# Reading the grip of a three-sided cradle: one minibinder, one substitution at a time

An arginine stands out at this site. It sits on a target helix among greasy neighbors, a positive charge in a mostly hydrophobic surface, and any binder that covers it has to deal with both characters at once. The target is a DUF4157 domain-containing protein from unclassified Cyanobacteriota, and the binder is a 93-residue helical minibinder. The structures and outcomes below all come from a model's estimate of how well the two chains fit together; nothing was measured.

Target sequence: MELTPDCQPRPPASVQEFYGSSVNFLPVIIKPSRLFLYRGKGMAWVCHNVVRYPWNGDWDYAPLNHTLIHELGHVWQHQSGQLQLIRGLIEQLMRVLSLGYYDPYDYGGSENLKSIQQLTELTTESQAQVLEEYWKATHGWSCDRLGRPFTYDYVLEMERLVGGIRKPGFPRPSHHSILWRLDCWLAHVLNRSTDCIDRMLRHMGCDSSTLE

Starting binder sequence: MSDEDESLEEFLKRNFGGMTPKKFNEILDEALDKAEEYQEDNGNKDFRRILALIFLLMFVTLMRNMNGGRHPVYPLYVVIFLLLLLDVFEEDD

Structure prediction before any mutation:
């Protein structure tokens, strides 16, 4: 199961089918990044339609399909008109300022999902986490990230919310038009700066040893 | 709870431990509505600076937590991001 690079540069067909038409995959770029990569450890991150994974073509680990579902959830958030970067940064800032007592990924399991009507009522990280946990529940996992078992009712609530992202007329946040442009500006800055740093790191890495 | 010597951990747990994503999002939506109104009157220059600083803070925090503060690229990325921030200040004067 490990050591498969088949999720690069395009997601597997099953991952694409999970989203269906709710994500336009044509503009999606999945590429390696050495940002946040150090001694074989790293994290993926998303900037609108650009998904960056911490690999250089010969790393020991390829992204698992459920982590791809999570990251593509952030692509969906952007494509569906959410302020993906601004909201995400504020959520993570609150996690840091609260010393971890606020967890933007914890949507509270089945009980809290019963009280919401649309996935977009959750934080951006909780939205992506529901998508990931539903994938896991339908692909052989027995419990979520926090150990809560995937009961029938739990899966049914996730299925209701995930199915809802495909409804026609899912709205863009039109009343935040200035913030939308700011979100796009931030994505532009981050994509340019990260691409610049990745070029520098690849140059430095050629002298260190491990090559593509 | 009635103790006068509430630890920082107990304070943070009391104030943030019960926050649901829905309640957080409602508070955030209200704050974003006010930020939108502010920008209609004042432009977005202040918010571009704030967002760049928040990202820098988050990047610094994440790199320190993941790597124990020893990542060799850390100072380089900070310098490059600061240079891009300066470009924002000079853009379209």
């Amino acid at each position: 199961m490990e050591l498969t690079p088949d999720c690069q540069p395009r997601p597997p067909a099953s991952v694409q089918e999970f989203y269906g038409s709710s994500v336009n995959f044509l503009p999606v770029i999945i590429k390696p990044s050495r940002l946040f990569l150090y001694r074989g450890k790293g994290m993926a991150w998303v900037c609108h339609n650009v998904v960056r994974y911490p690999w250089n073509g010969d790393w020991d680990y390829a992204p698992l399909n459920h982590t791809l579902i999570h990251e593509l959830g952030h692509v969906w958030q952007h494509q569906s008109g959410q302020l993906q970067l601004i909201r995400g940064l504020i959520e993570q800032l609150m996690r840091v300022l609260s010393l971890g007592y606020y967890d933007p990924y914890d949507y509270g399991g089945s009980e809290n999902l019963k009280s919401i009507q649309q996935l977009t009522e959750l934080t951006t990280e909780s939205q992506a986490q529901v998508l990931e946990e539903y994938w896991k529940a339908t692909h052989g996992w027995s419990c979520d990230r926090l150990g809560r078992p995937f009961t029938y009712d739990y899966v049914l609530e996730m299925e209701r919310l995930v199915g809802g992202i495909r409804k026609p007329g899912f709205p863009r946040p039109s009343h935040h038009s200035i913030l939308w442009r700011l979100d796009c500006w931030l994505a532009h800055v981050l994509n340019r700066s990260t691409d610049c740093i990745d070029r520098m790191l690849r140059h430095m890495g050629c002298d260190s040893s491990t090559l593509e | 709870m009635s103790d006068e010597d509430e630890s920082l951990e107990e304070f943070l747990k009391r104030n943030f431990g019960g926050m649901t994503p829905k309640k957080f999002n409602e508070i955030l939506d209200e704050a974003l509505d006010k930020a939108e109104e502010y920008q209609e009157d004042n432009g977005n220059k202040d918010f571009r600076r704030i967002l760049a600083l928040i990202f820098l803070l988050m990047f610094v925090t994440l790199m320190r937590n993941m790597n124990g503060g020893r990542h060799p690229v850390y100072p380089l990325y900070v310098v490059i991001f600061l240079l891009l921030l300066l470009d924002v200040f000079e853009e379209d004067d």

The arginine is the target's R87. In the starting model, the binder's second helix met it with D29 in a salt bridge, N25 in a hydrogen bond, and L28 and L32 in greasy contact. Further along that helix, E36 reached the target's 176–179 stretch. The third and fourth helices lay mostly against leucines, isoleucines and valines of the target. Each mutant below was compared with the reference, meaning the best design up to that point.

1. The first mutant carried N67E, near the end of the binder's third helix. N67 rested against the target's Y38, in a loop at the edge of the site. N67E was predicted to leave binding to the target about unchanged, so the reference stayed as it was. In the model, E67 kept the contact with Y38 and added a salt bridge to the target's R39. A likely reason for the small effect is that charges pairing at an edge must give up water to do so, which cancels much of the benefit.

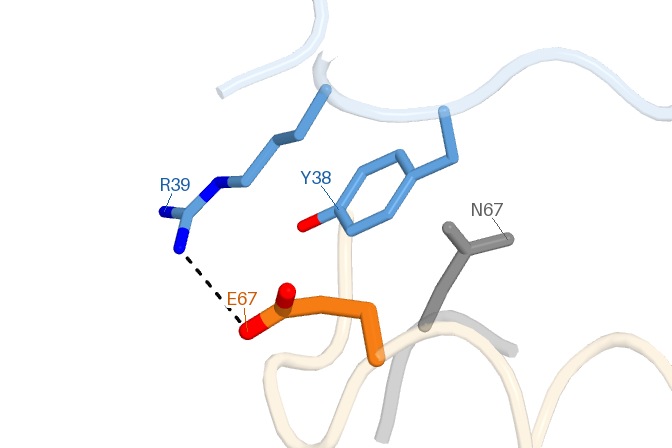
Close-up of N67E, with the old side chain in gray, the new one in orange and the target's Y38 and R39 in blue. Throughout, dashed lines are the polar contacts of just the one model drawn; the text counts only contacts that most of the models share.

2. Next came Q39D, on the binder's second helix. Q39 lay against the target's I178. The predicted outcome of Q39D was a more stable complex with the target, a plain improvement, and the substitution was carried forward into the reference. D39 still touched I178, but the whole pose shifted. The binder's F16 gained Y102, N25 gained T123, and E36 gained a hydrogen bond to S177, while D33 lost its hydrogen bonds to H175 and H176. Since residue 39 kept the same partner, its own contact does not explain the gain.

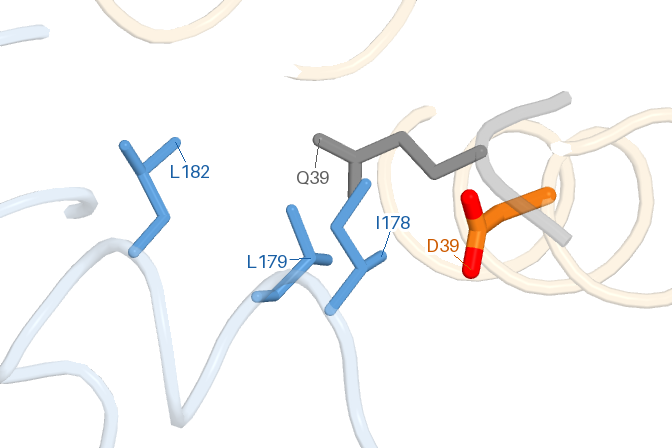
Close-up of Q39D beside the target's I178, L179 and L182.

3. L76F changed a residue on the binder's fourth helix. L76 packed against the target's I197 and M200. After L76F, the binder was predicted to show rough parity in affinity with the reference, which was kept. F76 held on to I197 but no longer met M200, and the neighboring I80 lost S193. Both side chains are large and hydrophobic, which may be why the swap mattered so little.

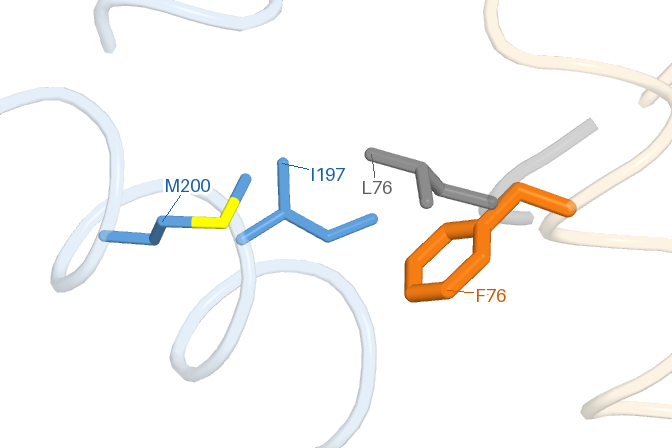
Close-up of L76F beside the target's I197 and M200.

4. F47W fell at the start of the binder's third helix. F47 had no steady contact with the target. Judged against the reference, the F47W variant's predicted hold on the target was looser, and the reference stayed in place. W47 made no steady contact either. Elsewhere, D33 regained hydrogen bonds to H175 and H176, E36 exchanged S177 for H176, and V73 lost L35. The cause may lie within the binder, where a bulkier ring could disturb packing that F47 supports.

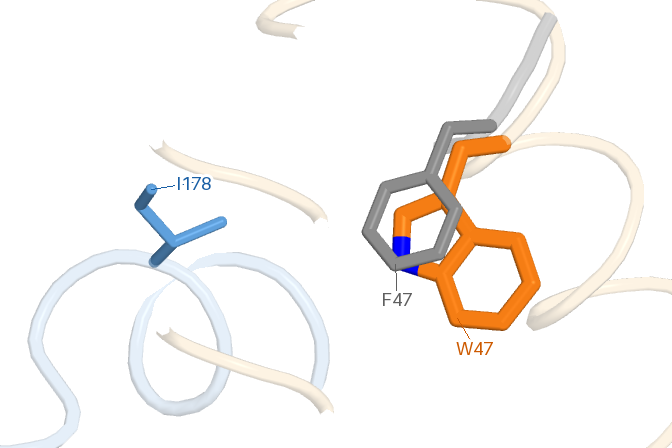
Close-up of F47W, with the target's I178 drawn.

5. R48M was the neighboring position. R48 lay against the target's I178, with its positive charge close to that of the target's R181. The R48M mutation was predicted to compromise affinity for the target, so it was not kept. M48 stayed on I178 and added L182, and the two like charges were no longer near each other. On paper those changes look favorable, so the local contacts do not account for the loss. Small losses elsewhere, such as L62 leaving L93, may have contributed.

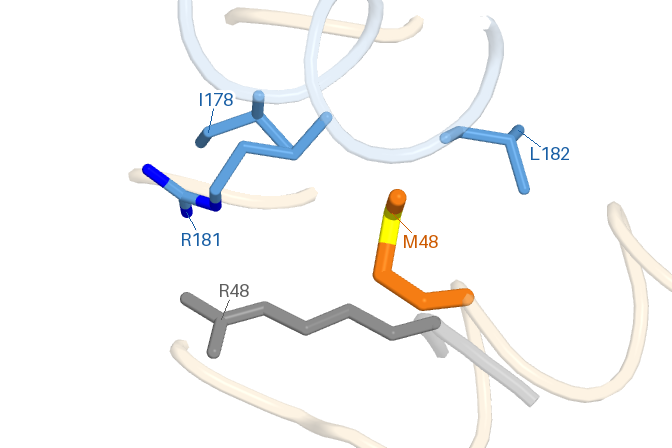
Close-up of R48M beside the target's I178, R181 and L182.

6. E36A removed an acid from the second helix. E36 hydrogen-bonded to the target's S177 and, through its side chain, to the backbone of I178 and L179. E36A was predicted to leave binding to the target about unchanged, and the reference kept its glutamate. A36 touched only H176 and L179. Nearby, E40 picked up a hydrogen bond to H176, L32 moved from R87 to I86, and L51 gained L182. The new bond from E40 may have made up for part of what was lost.

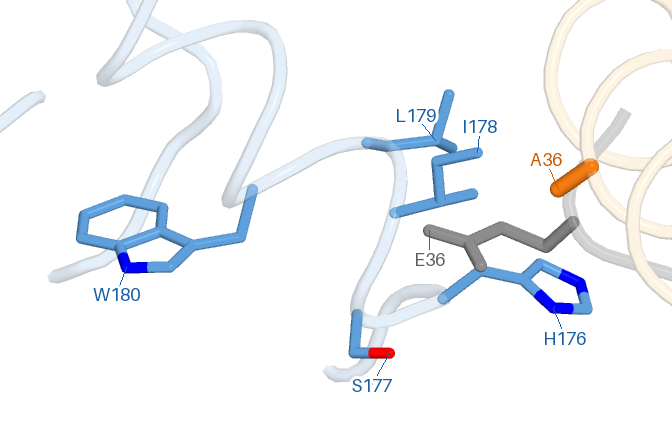
Close-up of E36A beside the target's H176, S177, I178, L179 and W180.

7. M19I was a substitution in the loop between the binder's first two helices. M19 packed on the target's Y102. The predicted outcome of M19I was a complex about as stable as before, and the reference did not change. I19 kept Y102, although F16 lost its own contact with that tyrosine. Both side chains are hydrophobic and of similar bulk, so either one can plausibly cover part of the ring.

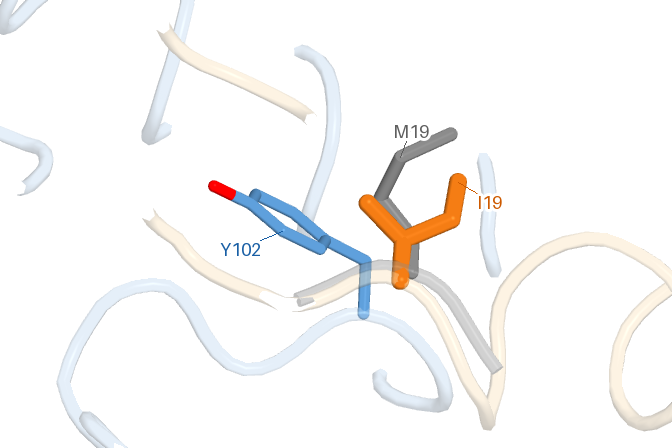
Close-up of M19I beside the target's Y102.

8. M58V shortened a side chain in the middle of the third helix. M58 packed on the target's I90 and L93. After M58V, the binder was predicted to show about the same affinity as the reference, which stayed as it was. V58 kept L93 and exchanged I90 for L89. This patch of the target is rich in leucine and isoleucine, so a smaller greasy side chain could probably still find a partner.

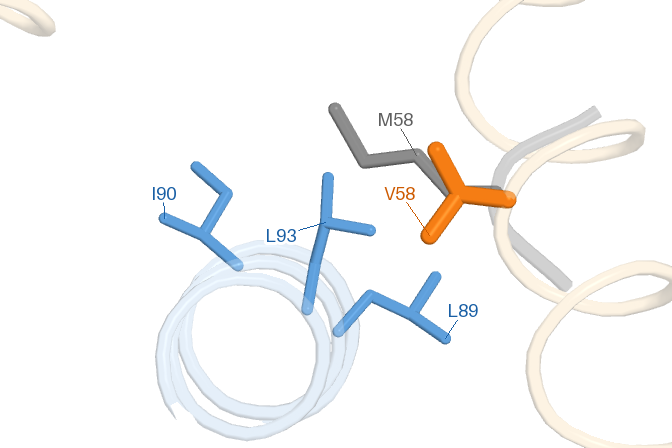
Close-up of M58V beside the target's L89, I90 and L93.

9. E36D returned to position 36, this time keeping the acid but shortening its reach. As before, E36 hydrogen-bonded to S177 and to the backbone of I178 and L179. Judged against the reference, the E36D variant's predicted hold on the target was far looser, and the substitution was dropped. D36 touched only L179, with all those hydrogen bonds gone, while L12 lost Y101 and F16 lost Y102. Alanine gave up the same bonds at little predicted cost, so their loss alone is not a sufficient explanation. An acid left without a partner may be the larger problem, since alanine has no charge to satisfy.

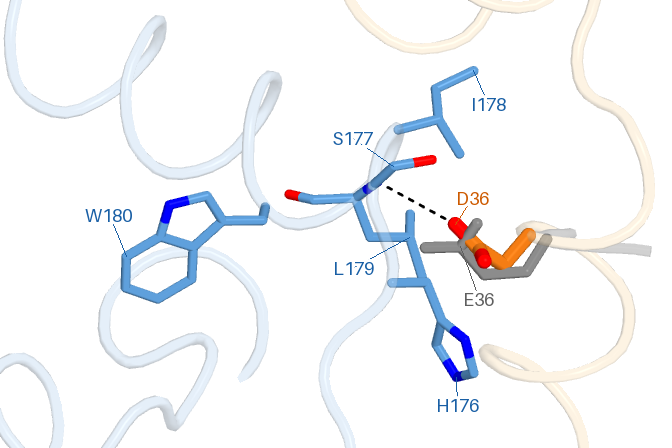
Close-up of E36D beside the target's H176, S177, I178, L179 and W180.

10. Y77R was on the binder's fourth helix. Y77 packed on the target's L35, S193 and I197 and hydrogen-bonded to T194. The Y77R mutation was predicted to compromise affinity for the target, so the tyrosine stayed. R77 made no steady contact with the target, and V73 lost L35 while I80 lost S193. A charged, flexible arginine is probably a poor stand-in for an aromatic ring that can both pack and hydrogen-bond.

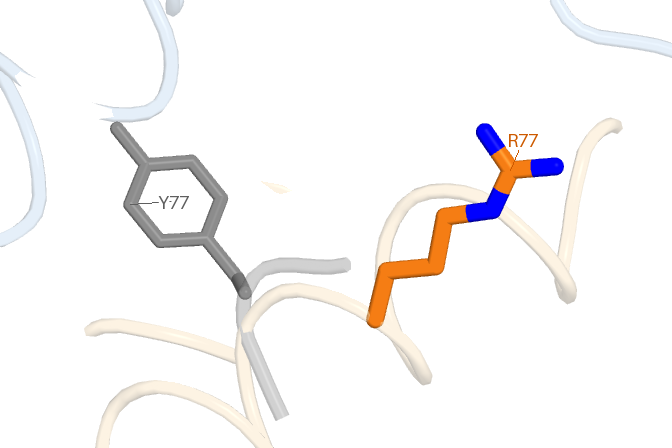
Close-up of Y77R, with the old binder laid onto the new pose and no target residue close enough to be drawn.

11. L32D placed an acid on the second helix, one turn from D29. L32 packed on the target's R87 and L179. L32D was predicted to weaken binding to the target by a wide margin, and the leucine stayed in the reference. The model gave no placement of this mutant that could be trusted, so no new contacts can be described. Although R87 is positively charged, an aspartate here gives up the greasy contact with L179, which may be the greater loss.

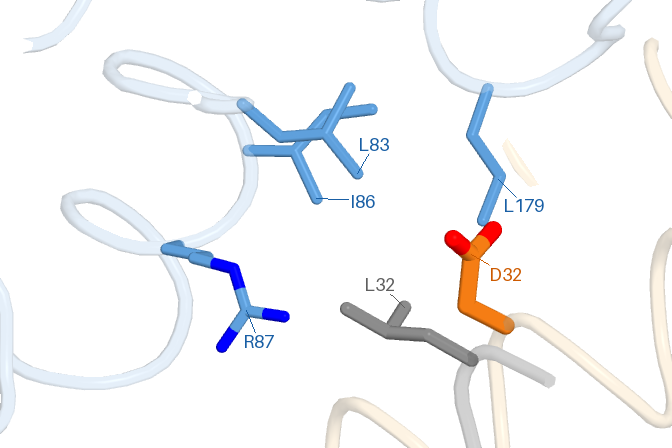
Close-up of L32D laid onto the earlier design's pose, with the target's L83, I86, R87 and L179.

12. F81M was on the fourth helix. F81 packed on the target's V189 and L190. The predicted outcome of F81M was a more stable complex with the target, again a plain improvement, and the substitution joined Q39D in the reference. M81 kept both V189 and L190. Around it, L84 gained R192 and S193 and L51 gained L182, while A52 and L56 lost W185. A slimmer, more flexible side chain may have let its neighbors settle closer while staying hydrophobic itself.

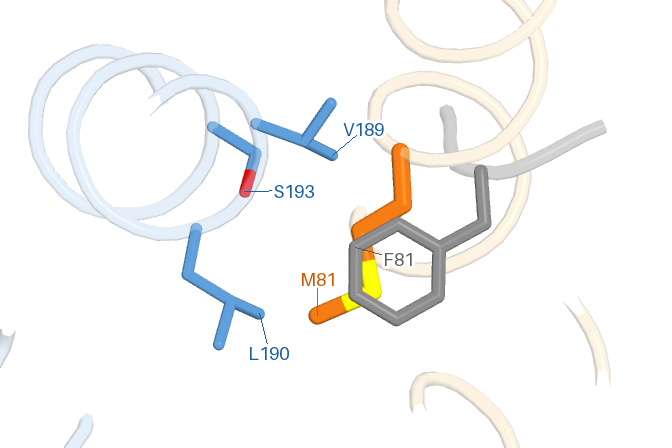
Close-up of F81M beside the target's V189, L190 and S193.

13. F47D revisited position 47 with a small, charged residue. F47 still had no steady contact with the target. After F47D, the binder was predicted to show a loss in affinity relative to the reference, which kept its phenylalanine. D47 touched nothing on the target either, and the one notable change was M58 gaining L89. As with tryptophan, the contacts do not show the cause, but both results would fit a phenylalanine that supports the binder's own fold.

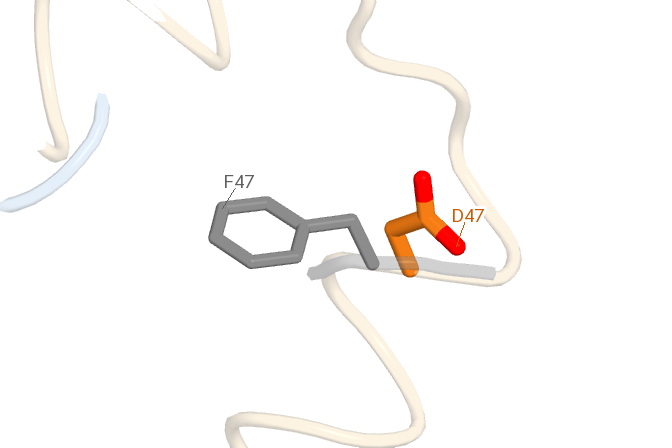
Close-up of F47D, with no target residue close enough to be drawn.

14. R48L tried another hydrophobic residue at position 48. R48 again touched I178 and sat near R181. Judged against the reference, the R48L variant's predicted hold on the target was neither clearly firmer nor looser, so the arginine stayed. L48 packed on I178, L182 and W185, and I80 exchanged I197 for C196. The added greasy contact brought no visible gain, and the contacts do not explain why.

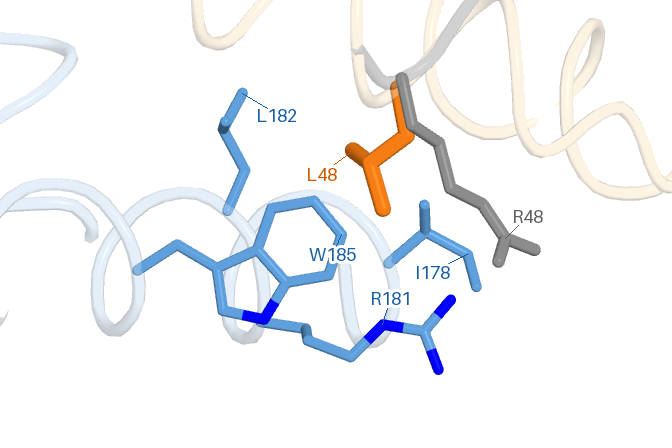
Close-up of R48L beside the target's I178, R181, L182 and W185.

15. I54V trimmed a residue on the third helix. I54 had no steady contact with the target in the reference. The I54V mutation was predicted to spare affinity for the target, and the reference was left alone. V54 made no steady contact either, and E36 gained L179. The two side chains differ little in size and are both hydrophobic, which fits a small effect.

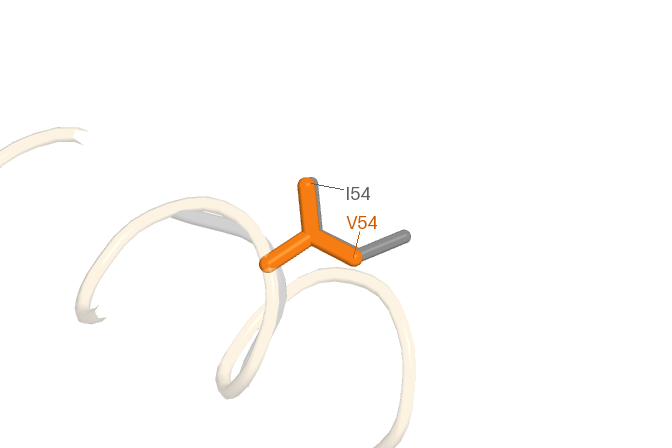
Close-up of I54V, with no target residue close enough to be drawn.

The best design overall was therefore the starting binder with Q39D + F81M, predicted to bind far better than the start.

Final binder sequence: MSDEDESLEEFLKRNFGGMTPKKFNEILDEALDKAEEYDEDNGNKDFRRILALIFLLMFVTLMRNMNGGRHPVYPLYVVIMLLLLLDVFEEDD

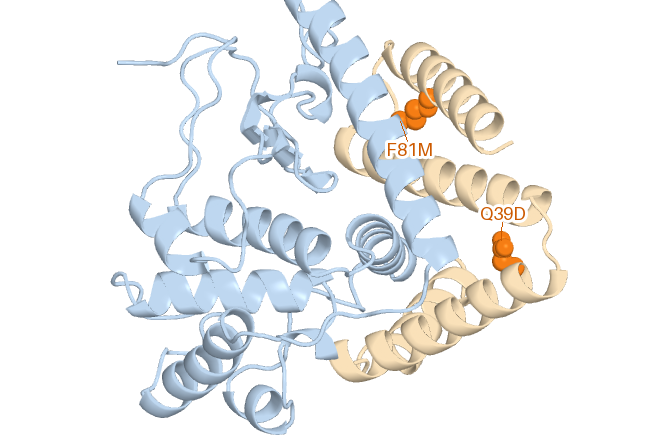
The whole final complex, with the target in pale blue, the binder in pale orange and the side chains that differ from the start as orange spheres.

What does this target want from a binder? The predictions favor a second helix that answers R87 with both charge and grease. In the final model, D29 and N25 supply the polar contacts and L28 and L32 the hydrophobic ones. Of these, only L32 was tested, and an acid there was predicted to be very costly.

Position 36 favors a side chain long enough to reach the backbone around I178 and L179, or else a small neutral one. Glutamate and alanine came out about level, while the shorter acid was much worse. At position 39, aspartate was favored over glutamine, for reasons the contacts leave open.

On the fourth helix, the predictions favor hydrophobic side chains against V189, L190 and I197. Methionine beat phenylalanine at 81, and leucine and phenylalanine were equivalent at 76. Position 77 favors tyrosine over arginine, so a charge is best avoided there. Positions 19, 54 and 58 tolerated a change from one hydrophobic residue to another.

Two positions call for caution. Phenylalanine at 47 is worth keeping even though it does not touch the target, since both a larger ring and a small acid were predicted to hurt. Position 48 remains unsettled: methionine looked worse and leucine about equal, but they were tried in different backgrounds, so arginine is simply the choice that was never beaten.